The target is an ankyrin repeat domain-containing protein from Archaea, and the sequence here may be only one domain of it. Ankyrin repeats are short helical units that stack side by side, and many of them serve as surfaces for binding other proteins.

Target sequence: MGKARLSEESLRKNILTFSSTGERERFESSMHDYLLSVGNAADLSMPLSTHDPRTPLLCAIAANSETFTKRLLELGVKPTKTELANAALNPRIRKILEARGFAFPR

The binder is a minibinder of 86 residues, mostly helical.

Starting design: SEERRKLQAKLARLIEKDVRKVYNRLKKDPKKLKKGLKKVFRKYLKIGKKNGLVGEVLAMIEKVVNELGDPAAKEAFSEFLDDVIA

Predicted starting complex, target first:
Amino acid sequence: MGKARLSEESLRKNILTFSSTGERERFESSMHDYLLSVGNAADLSMPLSTHDPRTPLLCAIAANSETFTKRLLELGVKPTKTELANAALNPRIRKILEARGFAFPR
Amino acid sequence: SEERRKLQAKLARLIEKDVRKVYNRLKKDPKKLKKGLKKVFRKYLKIGKKNGLVGEVLAMIEKVVNELGDPAAKEAFSEFLDDVIA
């Protein structure tokens, strides 16, 4: 029938874990479900954990997830300087930010 | 993936150790502090690039810099990020 959704806390943990491990498909599955539960830019701009400073956007960039990098920007999440620097070093993600008006000199 | 996770844990410890060591040695001289910190940041960014861990390394550095709470250390990180973006 339908499958039970993970708790928000479990989704946050999975997003952090799968971004770190590079398991992009599992990352994207967890992020998809997380955005169904949390869909506003203010909450999505916050760290995912009190003990881990990473935000959803940083995790998407680090996971090389073009889909969710774009989705978070569409929802109104504003990149921090750290997130811009991370994106500048990732050609595919950099293009997504450039398309949204972020200039990367060079 | 278990190797990647172990490497990340090791990098977090090394980054904290090296950043705090430079900070404690040089905190009384903001110009030398910035130079010393940027050298550590560049070292670990290179390791991050080599291992596909750039995002994680930058986040680990930022965490330690924010924990220090010193404007000169924060400025060093901000200037380092400007260089990365450029």
């Amino acid at each position: 029938m339908g499958k039970a959704r993970l708790s928000e806390e479990s989704l946050r943990k999975n997003i952090l874990t799968f971004s770190s491990t590079g398991e992009r498909e599992r990352f994207e599955s967890s992020m998809h479900d997380y955005l169904l539960s949390v869909g506003n830019a203010a909450d999505l701009s916050m760290p995912l954990s009190t003990h881990d400073p990473r935000t959803p956007l940083l995790c998407a960039i680090a996971a090389n997830s073009e889909t969710f990098t774009k989705r978070l920007l569409e929802l109104g999440v504003k990149p921090t300087k750290t997130e811009l620097a991370n994106a500048a070093l990732n050609p595919r993600i950099r293009k997504i930010l450039e398309a949204r008006g972020f200039a990367f000199p060079r | 993936s278990e190797e990647r996770r172990k490497l990340q844990a090791k990098l977090a410890r090394l980054i904290e150790k090296d950043v705090r060591k430079v900070y404690n040695r040089l905190k009384k001289d903001p110009k030398k502090l910035k130079k010393g910190l940027k050298k550590v940041f560049r070292k670990y960014l290179k390791i991050g690039k080599k291992n596909g861990l750039v995002g994680e390394v930058l986040a680990m550095i930022e965490k330690v810099v924010n924990e220090l709470g010193d404007p000169a250390a924060k400025e060093a990180f901000s200037e380092f990020l400007d260089d990365v973006i450029a």

The site combines several kinds of surface. Target helices offer a greasy strip (Leu84, Ala85, Ala88, Leu89) flanked by Lys81, Thr82 and Asn86, with Ser20 and Thr21 on another helix. A loop running from Thr50 to Arg54 adds polar and charged groups around Pro53, and the chain's end brings Phe104, Pro105 and Arg106. In the starting design, binder helix 1 meets Ser20, helix 3 spans Ser20, Pro53, Thr82 and Asn86, and helix 4 lies along the strip from Lys81 to Leu89.

Nothing here has been tested at the bench: the structures and the effects on binding are all computed. Each mutant is compared with the baseline, meaning the best design so far, which at first is the starting design.

Binder Arg4, on helix 1, hydrogen-bonds to the backbone of target Ser20 and packs against Ser20 and Thr21. True or false: relative to the baseline, Arg4→Lys is predicted to favor binding to the target.

Result: True, by a plain predicted margin, and the edit carries forward. Lys4 keeps the positive charge but only grazes Ser20 in the model. The contacts get thinner, so they don't explain the gain.

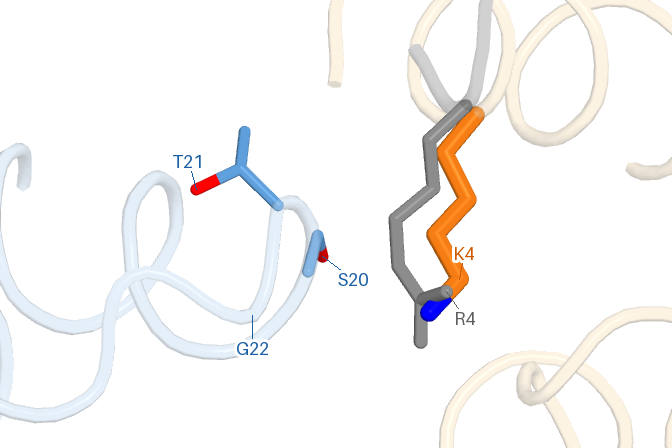
Arg4→Lys near target Ser20, Thr21 and Gly22, with the old side chain in gray, the new one in orange and the target's residues in blue. Here and below, any dashes link polar atoms that lie close in one sampled model; some don't hold up in repeat predictions, and the text doesn't count them.

Next come three edits on helices 3 and 4 of the binder, plus one at Met60, which has no steady target contact. Glu62 hydrogen-bonds to target Thr82, Ser78 hydrogen-bonds to target Lys81, and Ile85 packs on Leu84 and Ala85. I would be grateful to learn whether the Met60→Phe + Glu62→Gln + Ser78→Asp + Ile85→Met mutant is expected to keep, gain or lose binding.

Result: Likely to gain binding, by a plain predicted margin; all four edits carry forward. Phe60 now packs on Pro53, Gln62 keeps the hydrogen bond to Thr82, and Asp78 forms a salt bridge with Lys81. Met85 reaches Lys81, Leu84, Ala85, Ala88, Phe104 and Pro105. Met's long, greasy side chain plausibly suits that patch, but the four edits can't be ranked against each other.

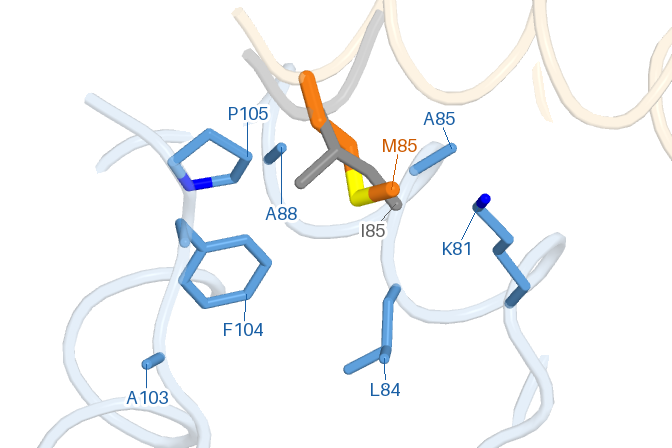
Ile85→Met beside target Lys81, Leu84, Ala85, Ala88, Ala103, Phe104 and Pro105.

I'm sorry to bother you, but could you say whether Ala12→Gln + Gln62→Glu is predicted to be a favourable change for binding the target? Ala12, on helix 1, has no steady target contact, while Gln62 holds its hydrogen bond to Thr82.

Result: Yes, favourable, with a plain predicted gain, and both edits join the baseline. Gln12 hydrogen-bonds to the backbone of target His51, and Glu62 keeps the bond to Thr82 while also packing on it. A longer polar side chain at 12 probably helps reach the loop, though the pair was not split.

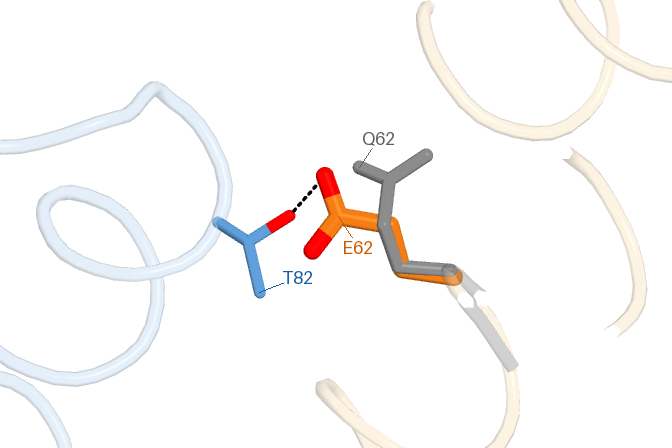
Gln62→Glu beside target Thr82.

Binder Leu81, on helix 4, packs on target Lys81, Thr82 and Ala85. If we make Leu81→Ile, do we lose predicted affinity?

Result: Yes, predicted affinity falls, and by a large margin; the baseline stands. Ile81 still packs on Lys81 and Ala85 but loses Thr82, and the hydrogen bond from Asp78's backbone to Lys81 disappears. Ile is as large and as greasy as Leu, so the side chain's shape probably matters here.

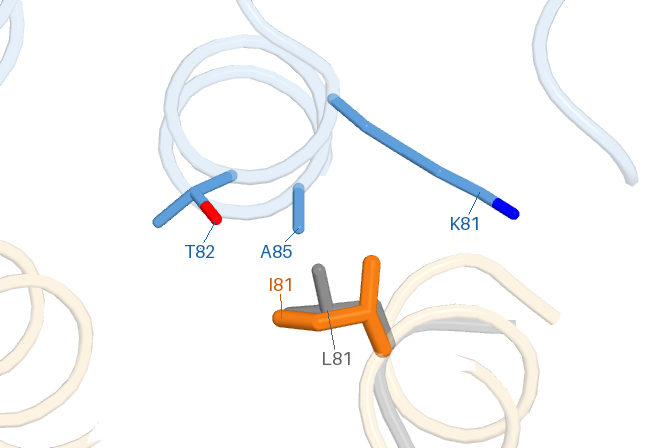
Leu81→Ile beside target Lys81, Thr82 and Ala85.

My supervisor asked me to check this, so I would be grateful for your help: is the Ser1→Lys + Leu81→Ala mutant predicted to be a better binder than the baseline? Ser1, at the loose start of the chain, only brushes target Thr21; Leu81 has the three contacts just described.

Result: No, it's predicted to be a much poorer binder, and the baseline is unchanged. Lys1 packs on target Glu23, but Ala81 touches only Lys81. Glu62 stops packing on Thr82, and Asp78's backbone bond to Lys81 is lost. Ala is probably too small to fill Leu's place, though the two edits came together.

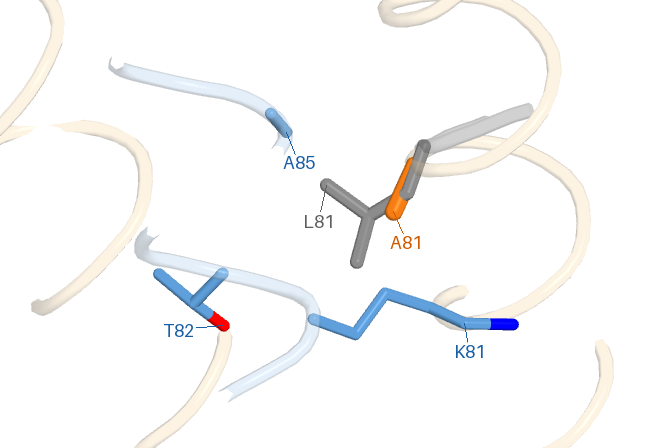
Leu81→Ala beside target Lys81, Thr82 and Ala85.

Glu62, on helix 3, hydrogen-bonds to target Thr82 and packs on it. True or false: relative to the baseline, Glu62→Tyr is predicted to favor binding.

Result: False; it is predicted to disfavor binding, strongly, and Glu62 stays. Tyr62 merely skims Thr82 without a hydrogen bond, and neighboring Leu81 also loses its packing there. The bulky ring probably can't stand in for the smaller polar side chains, since Glu and Gln both make that bond.

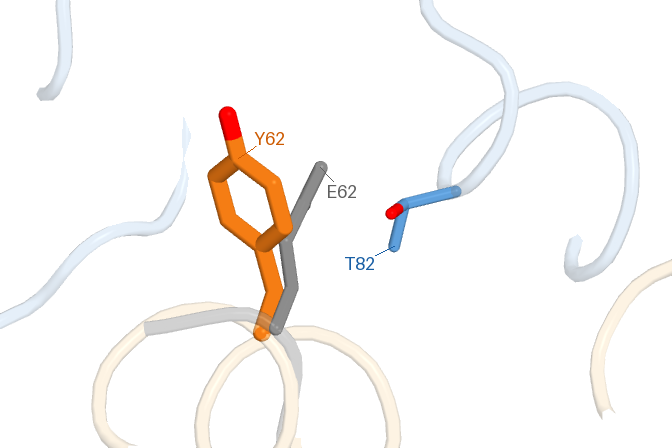
Glu62→Tyr beside target Thr82.

Gly55, on helix 3, lies lightly against target Leu58, Ala62 and Asn86, and Leu81 packs as before. I would be grateful to learn whether the Gly55→His + Leu81→Val mutant is expected to keep, gain or lose binding.

Result: Likely to lose binding, by a large predicted margin, so neither edit is kept. His55 does gain contacts, packing on Ala62 and Asn86 and hydrogen-bonding to Asn86. But Val81 keeps only Lys81, binder Lys49 lets go of Leu89, and binder Leu58 loses Ala85 and Asn86. The larger side chain at 55 may crowd its neighbors, but Val81 could equally be to blame.

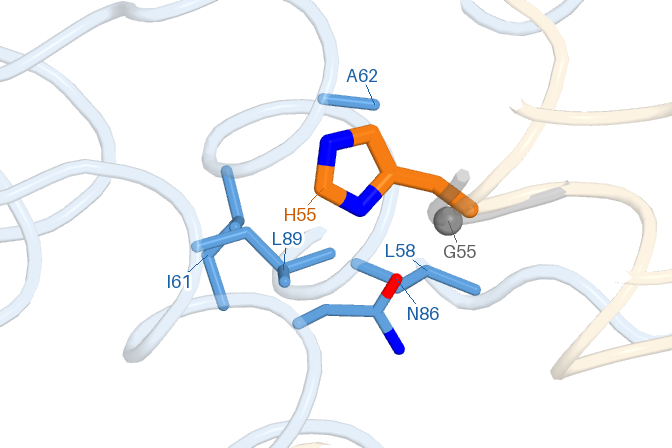
Gly55→His near target Leu58, Ile61, Ala62, Asn86 and Leu89.

I'm sorry to bother you, but could you say whether Gly55→Tyr + Met85→Phe is predicted to be a favourable change? Gly55 makes only light contact, whereas Met85 packs on target Lys81, Leu84, Ala85, Ala88 and Pro105.

Result: No, unfavourable, with a large predicted loss; the baseline holds. The model doesn't settle on a trustworthy placement, so there are no new contacts to interpret. Two rigid rings may be hard to fit, but the blame can't be divided.

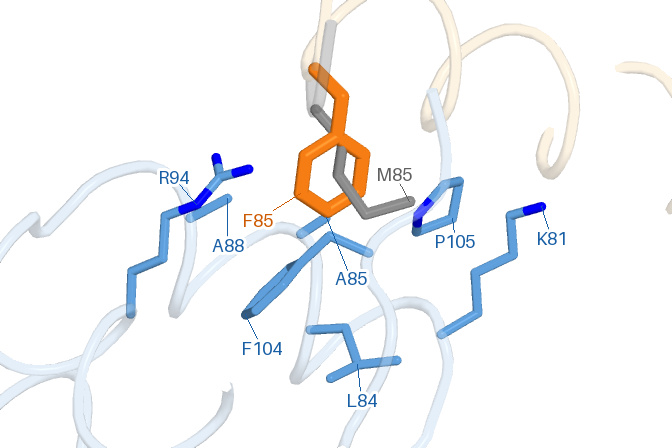
Met85→Phe near target Lys81, Leu84, Ala85, Ala88, Arg94, Phe104 and Pro105.

Lys63, on helix 3, packs on target Pro53, and Leu81 keeps its place against Lys81, Thr82 and Ala85. If we make Lys63→Arg + Leu81→Phe, do we lose predicted affinity?

Result: Yes, predicted affinity falls, again by a large margin, and both old residues stay. The mutant's pose is too uncertain to read. Arg keeps Lys63's charge, so the bulky ring at 81 is the likelier problem, but the pair leaves this open.

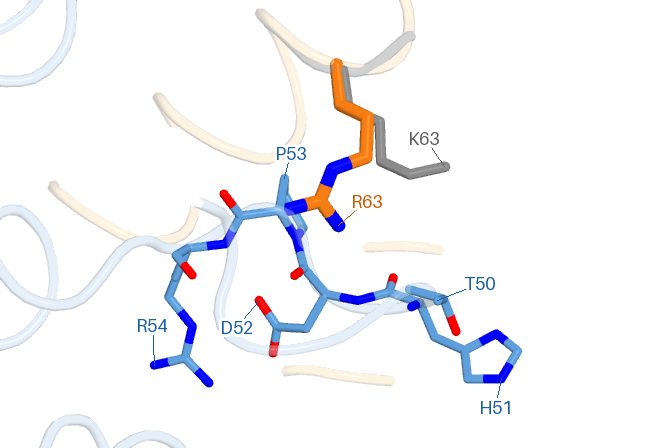
Lys63→Arg laid onto the earlier design's pose, near target Thr50, His51, Asp52, Pro53 and Arg54.

My supervisor asked me to check this, so I would be grateful for your help: is the Leu53→Thr version predicted to be a better binder than the baseline? Leu53, on helix 3, only grazes target Ser20.

Result: No, it's predicted to be a poorer binder, by a plain margin, and Leu53 remains. Thr53 has no steady target contact, and Lys4 loses both its packing on Ser20 and its hydrogen bond to that residue's backbone. Leu53 may matter mostly as greasy support within the binder, which the more polar Thr provides less well.

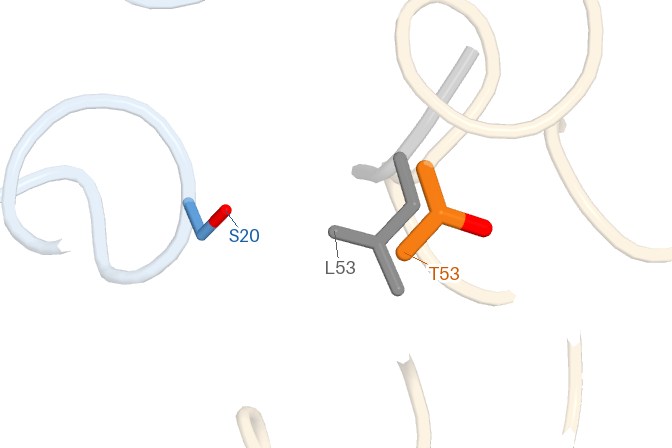
Leu53→Thr beside target Ser20.

Leu45, on helix 2, sits at the fringe of the interface, just touching target Leu89. True or false: relative to the baseline, Leu45→Trp is predicted to favor binding.

Result: False; it is predicted to disfavor binding by a large margin, and the baseline is unchanged. Trp45 has no steady contact. Val54 gains Leu89, Gly55's backbone bonds to Asn86, and Asp78 pairs with Lys81, yet Val84 loses Ala85 and Leu89, and binder Leu58 loses Asn86. The much larger ring probably disturbs its surroundings.

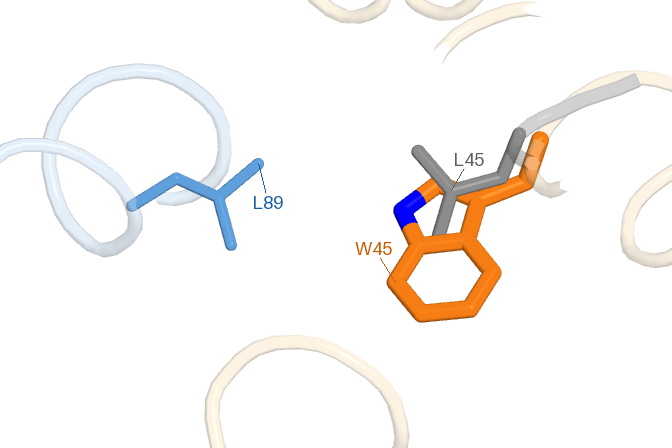
Leu45→Trp beside target Leu89.

Four edits come together next. Glu56 hydrogen-bonds to target Ser20 and forms a salt bridge with Arg54; Phe77 grazes Thr82; Asp78 bonds to Lys81 through its backbone; Leu81 packs as before. I would be grateful to learn whether the Glu56→Phe + Phe77→Met + Asp78→Arg + Leu81→Phe mutant is expected to keep, gain or lose binding.

Result: Likely to lose binding, by a large predicted margin, and none is adopted. No dependable pose emerges. The charge changes look unhelpful, since Glu56 no longer answers Arg54 and Arg78 would face the positive Lys81, but no single edit can be held responsible.

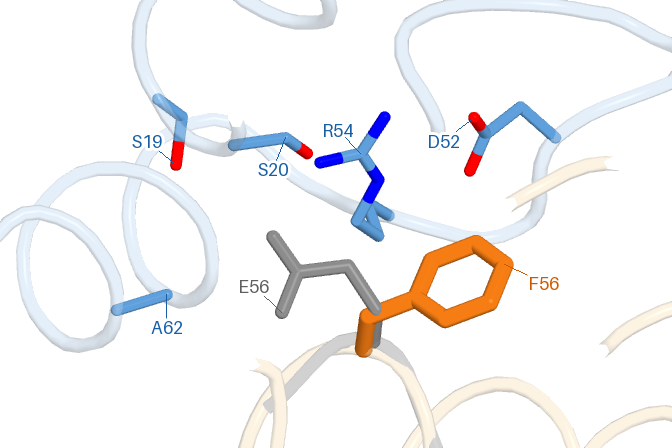
Glu56→Phe laid onto the earlier design's pose, near target Ser19, Ser20, Asp52, Arg54 and Ala62.

I'm sorry to bother you, but could you say whether Leu58→Ser + Ala86→Asp is predicted to be a favourable change? Binder Leu58, on helix 3, packs on target Ala85 and Asn86; Ala86, at the chain's end, brushes Pro105 and Arg106.

Result: Yes, favourable, by a plain predicted margin, and both edits carry forward. Ser58 hydrogen-bonds to Asn86, as does Gly55's backbone, and Gln8 picks up Asp52. Glu62 stops packing on Thr82, and Asp86 touches no more than Ala86 did. A small polar residue plausibly suits polar Asn86, though the share due to Asp86 is unknown.

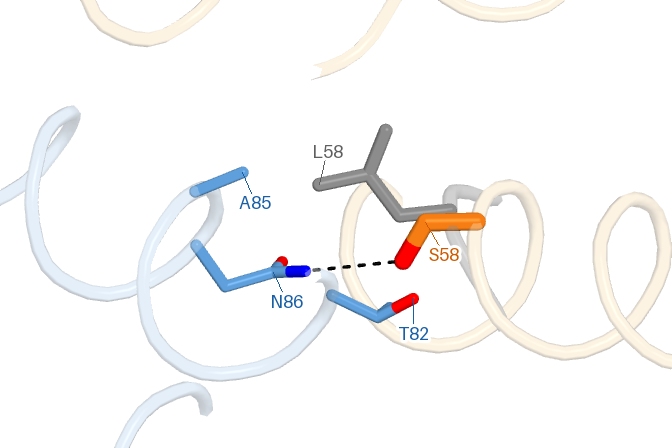
Leu58→Ser near target Thr82, Ala85 and Asn86.

Gln12 hydrogen-bonds to the backbone of target His51, and Ala59, on helix 3, lightly touches Pro53, Arg54 and Leu58. If we make Gln12→Leu + Ala59→Tyr, do we lose predicted affinity?

Result: Yes, predicted affinity falls by a large margin, and the baseline stands. Tyr59 packs on Pro53, Arg54, Leu58 and Thr82 and hydrogen-bonds to Glu83, but Leu12 has no steady contact and Lys63 loses Pro53. Greasy Leu can't replace Gln's hydrogen bond, which may be part of the cost.

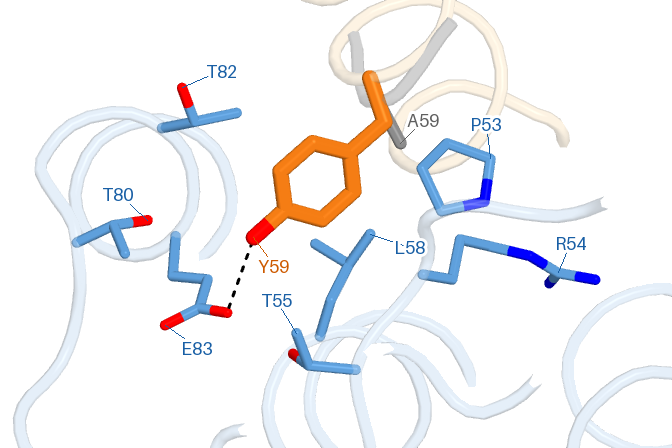
Ala59→Tyr near target Pro53, Arg54, Thr55, Leu58, Thr80, Thr82 and Glu83.

My supervisor asked me to check this, so I would be grateful for your help: is the Glu56→Lys + Phe60→Pro + Lys63→His + Leu81→Thr mutant predicted to be a better binder than the baseline? Glu56 holds Ser20 and Arg54, Phe60 and Lys63 both pack on Pro53, and Leu81 covers Lys81, Thr82 and Ala85.

Result: No, it's predicted to be a much poorer binder, and all four old residues stay. The modelled pose can't be relied on. Proline tends to break helices, and Lys56 would put a positive charge near Arg54, so either could contribute.

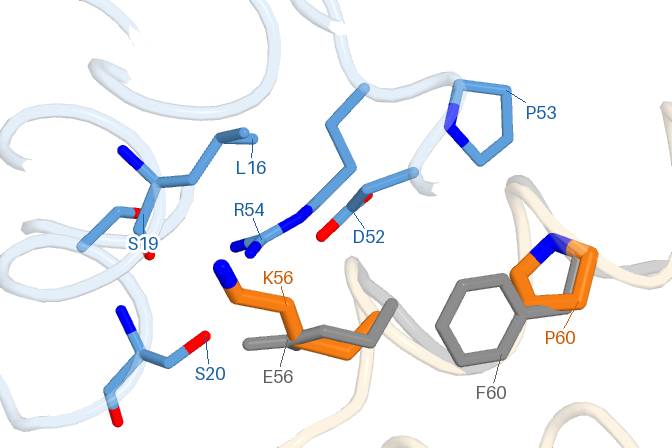
Glu56→Lys and Phe60→Pro laid onto the earlier design's pose, near target Leu16, Ser19, Ser20, Asp52, Pro53 and Arg54.

Glu56 and Ala59 keep the contacts described above. True or false: relative to the baseline, Glu56→Asp + Ala59→Trp is predicted to favor binding.

Result: False; it is predicted to disfavor binding, by a large margin, and neither edit is kept. Asp56 retains the hydrogen bond to Ser20 and the salt bridge with Arg54, and Trp59 packs on His51, Asp52, Pro53 and Arg54. Meanwhile Gln8 loses Asp52, Gln12 loses His51 and Phe60 loses Pro53. Bulky Trp may push these neighbors away from the loop.

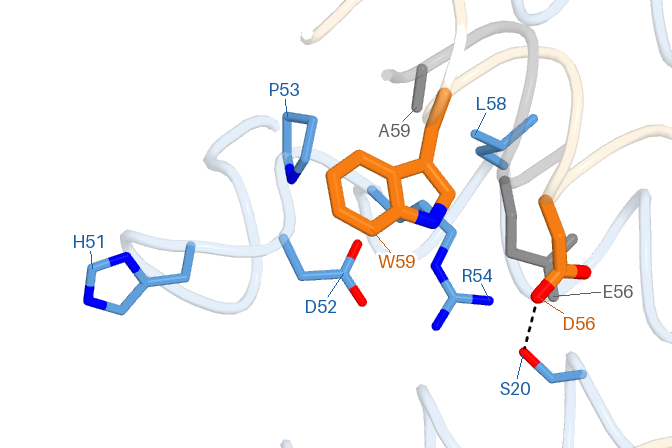
Ala59→Trp and Glu56→Asp near target Ser20, His51, Asp52, Pro53, Arg54 and Leu58.

The best design overall is therefore the Leu58→Ser + Ala86→Asp mutant, which also carries the earlier accepted edits. It is predicted to bind far better than the starting design.

Final design: SEEKRKLQAKLQRLIEKDVRKVYNRLKKDPKKLKKGLKKVFRKYLKIGKKNGLVGEVSAFIEKVVNELGDPAAKEAFDEFLDDVMD

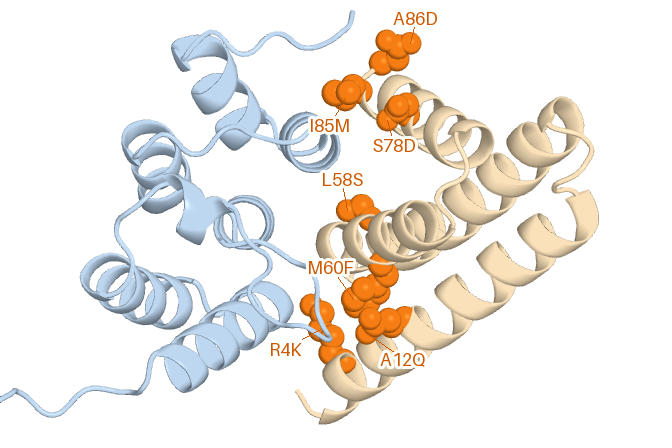
The whole final complex, with the target in pale blue, the binder in pale orange and the side chains that differ from the start as orange spheres.

What does this target want from a binder? The predictions favor Leu at 81, against Lys81, Thr82 and Ala85. Every replacement tried there comes with a large predicted loss, though only Ile was tested alone. Next to it, a long, flexible Met at 85 suits the greasy patch near Phe104 and Pro105, while Asp78 and Asp82 offer negative charge to Lys81.

On helix 3, position 62 favors Glu or Gln, which can hydrogen-bond to Thr82, over Tyr. Glu56 fits between Ser20 and Arg54, Phe60 and Lys63 cover Pro53, and a small polar Ser at 58 suits Asn86. On helix 1, Gln8 and Gln12 serve the polar loop, and Lys4 is preferred to Arg for reasons the contacts don't reveal.

The predictions advise against bulk at Gly55 and Ala59, although every test there included a second edit. They also favor keeping Leu45 and Leu53, which barely touch the target yet prove costly to replace. New contacts alone are a poor guide: His55, Tyr59 and Trp59 all gain some, in mutants predicted to bind much worse.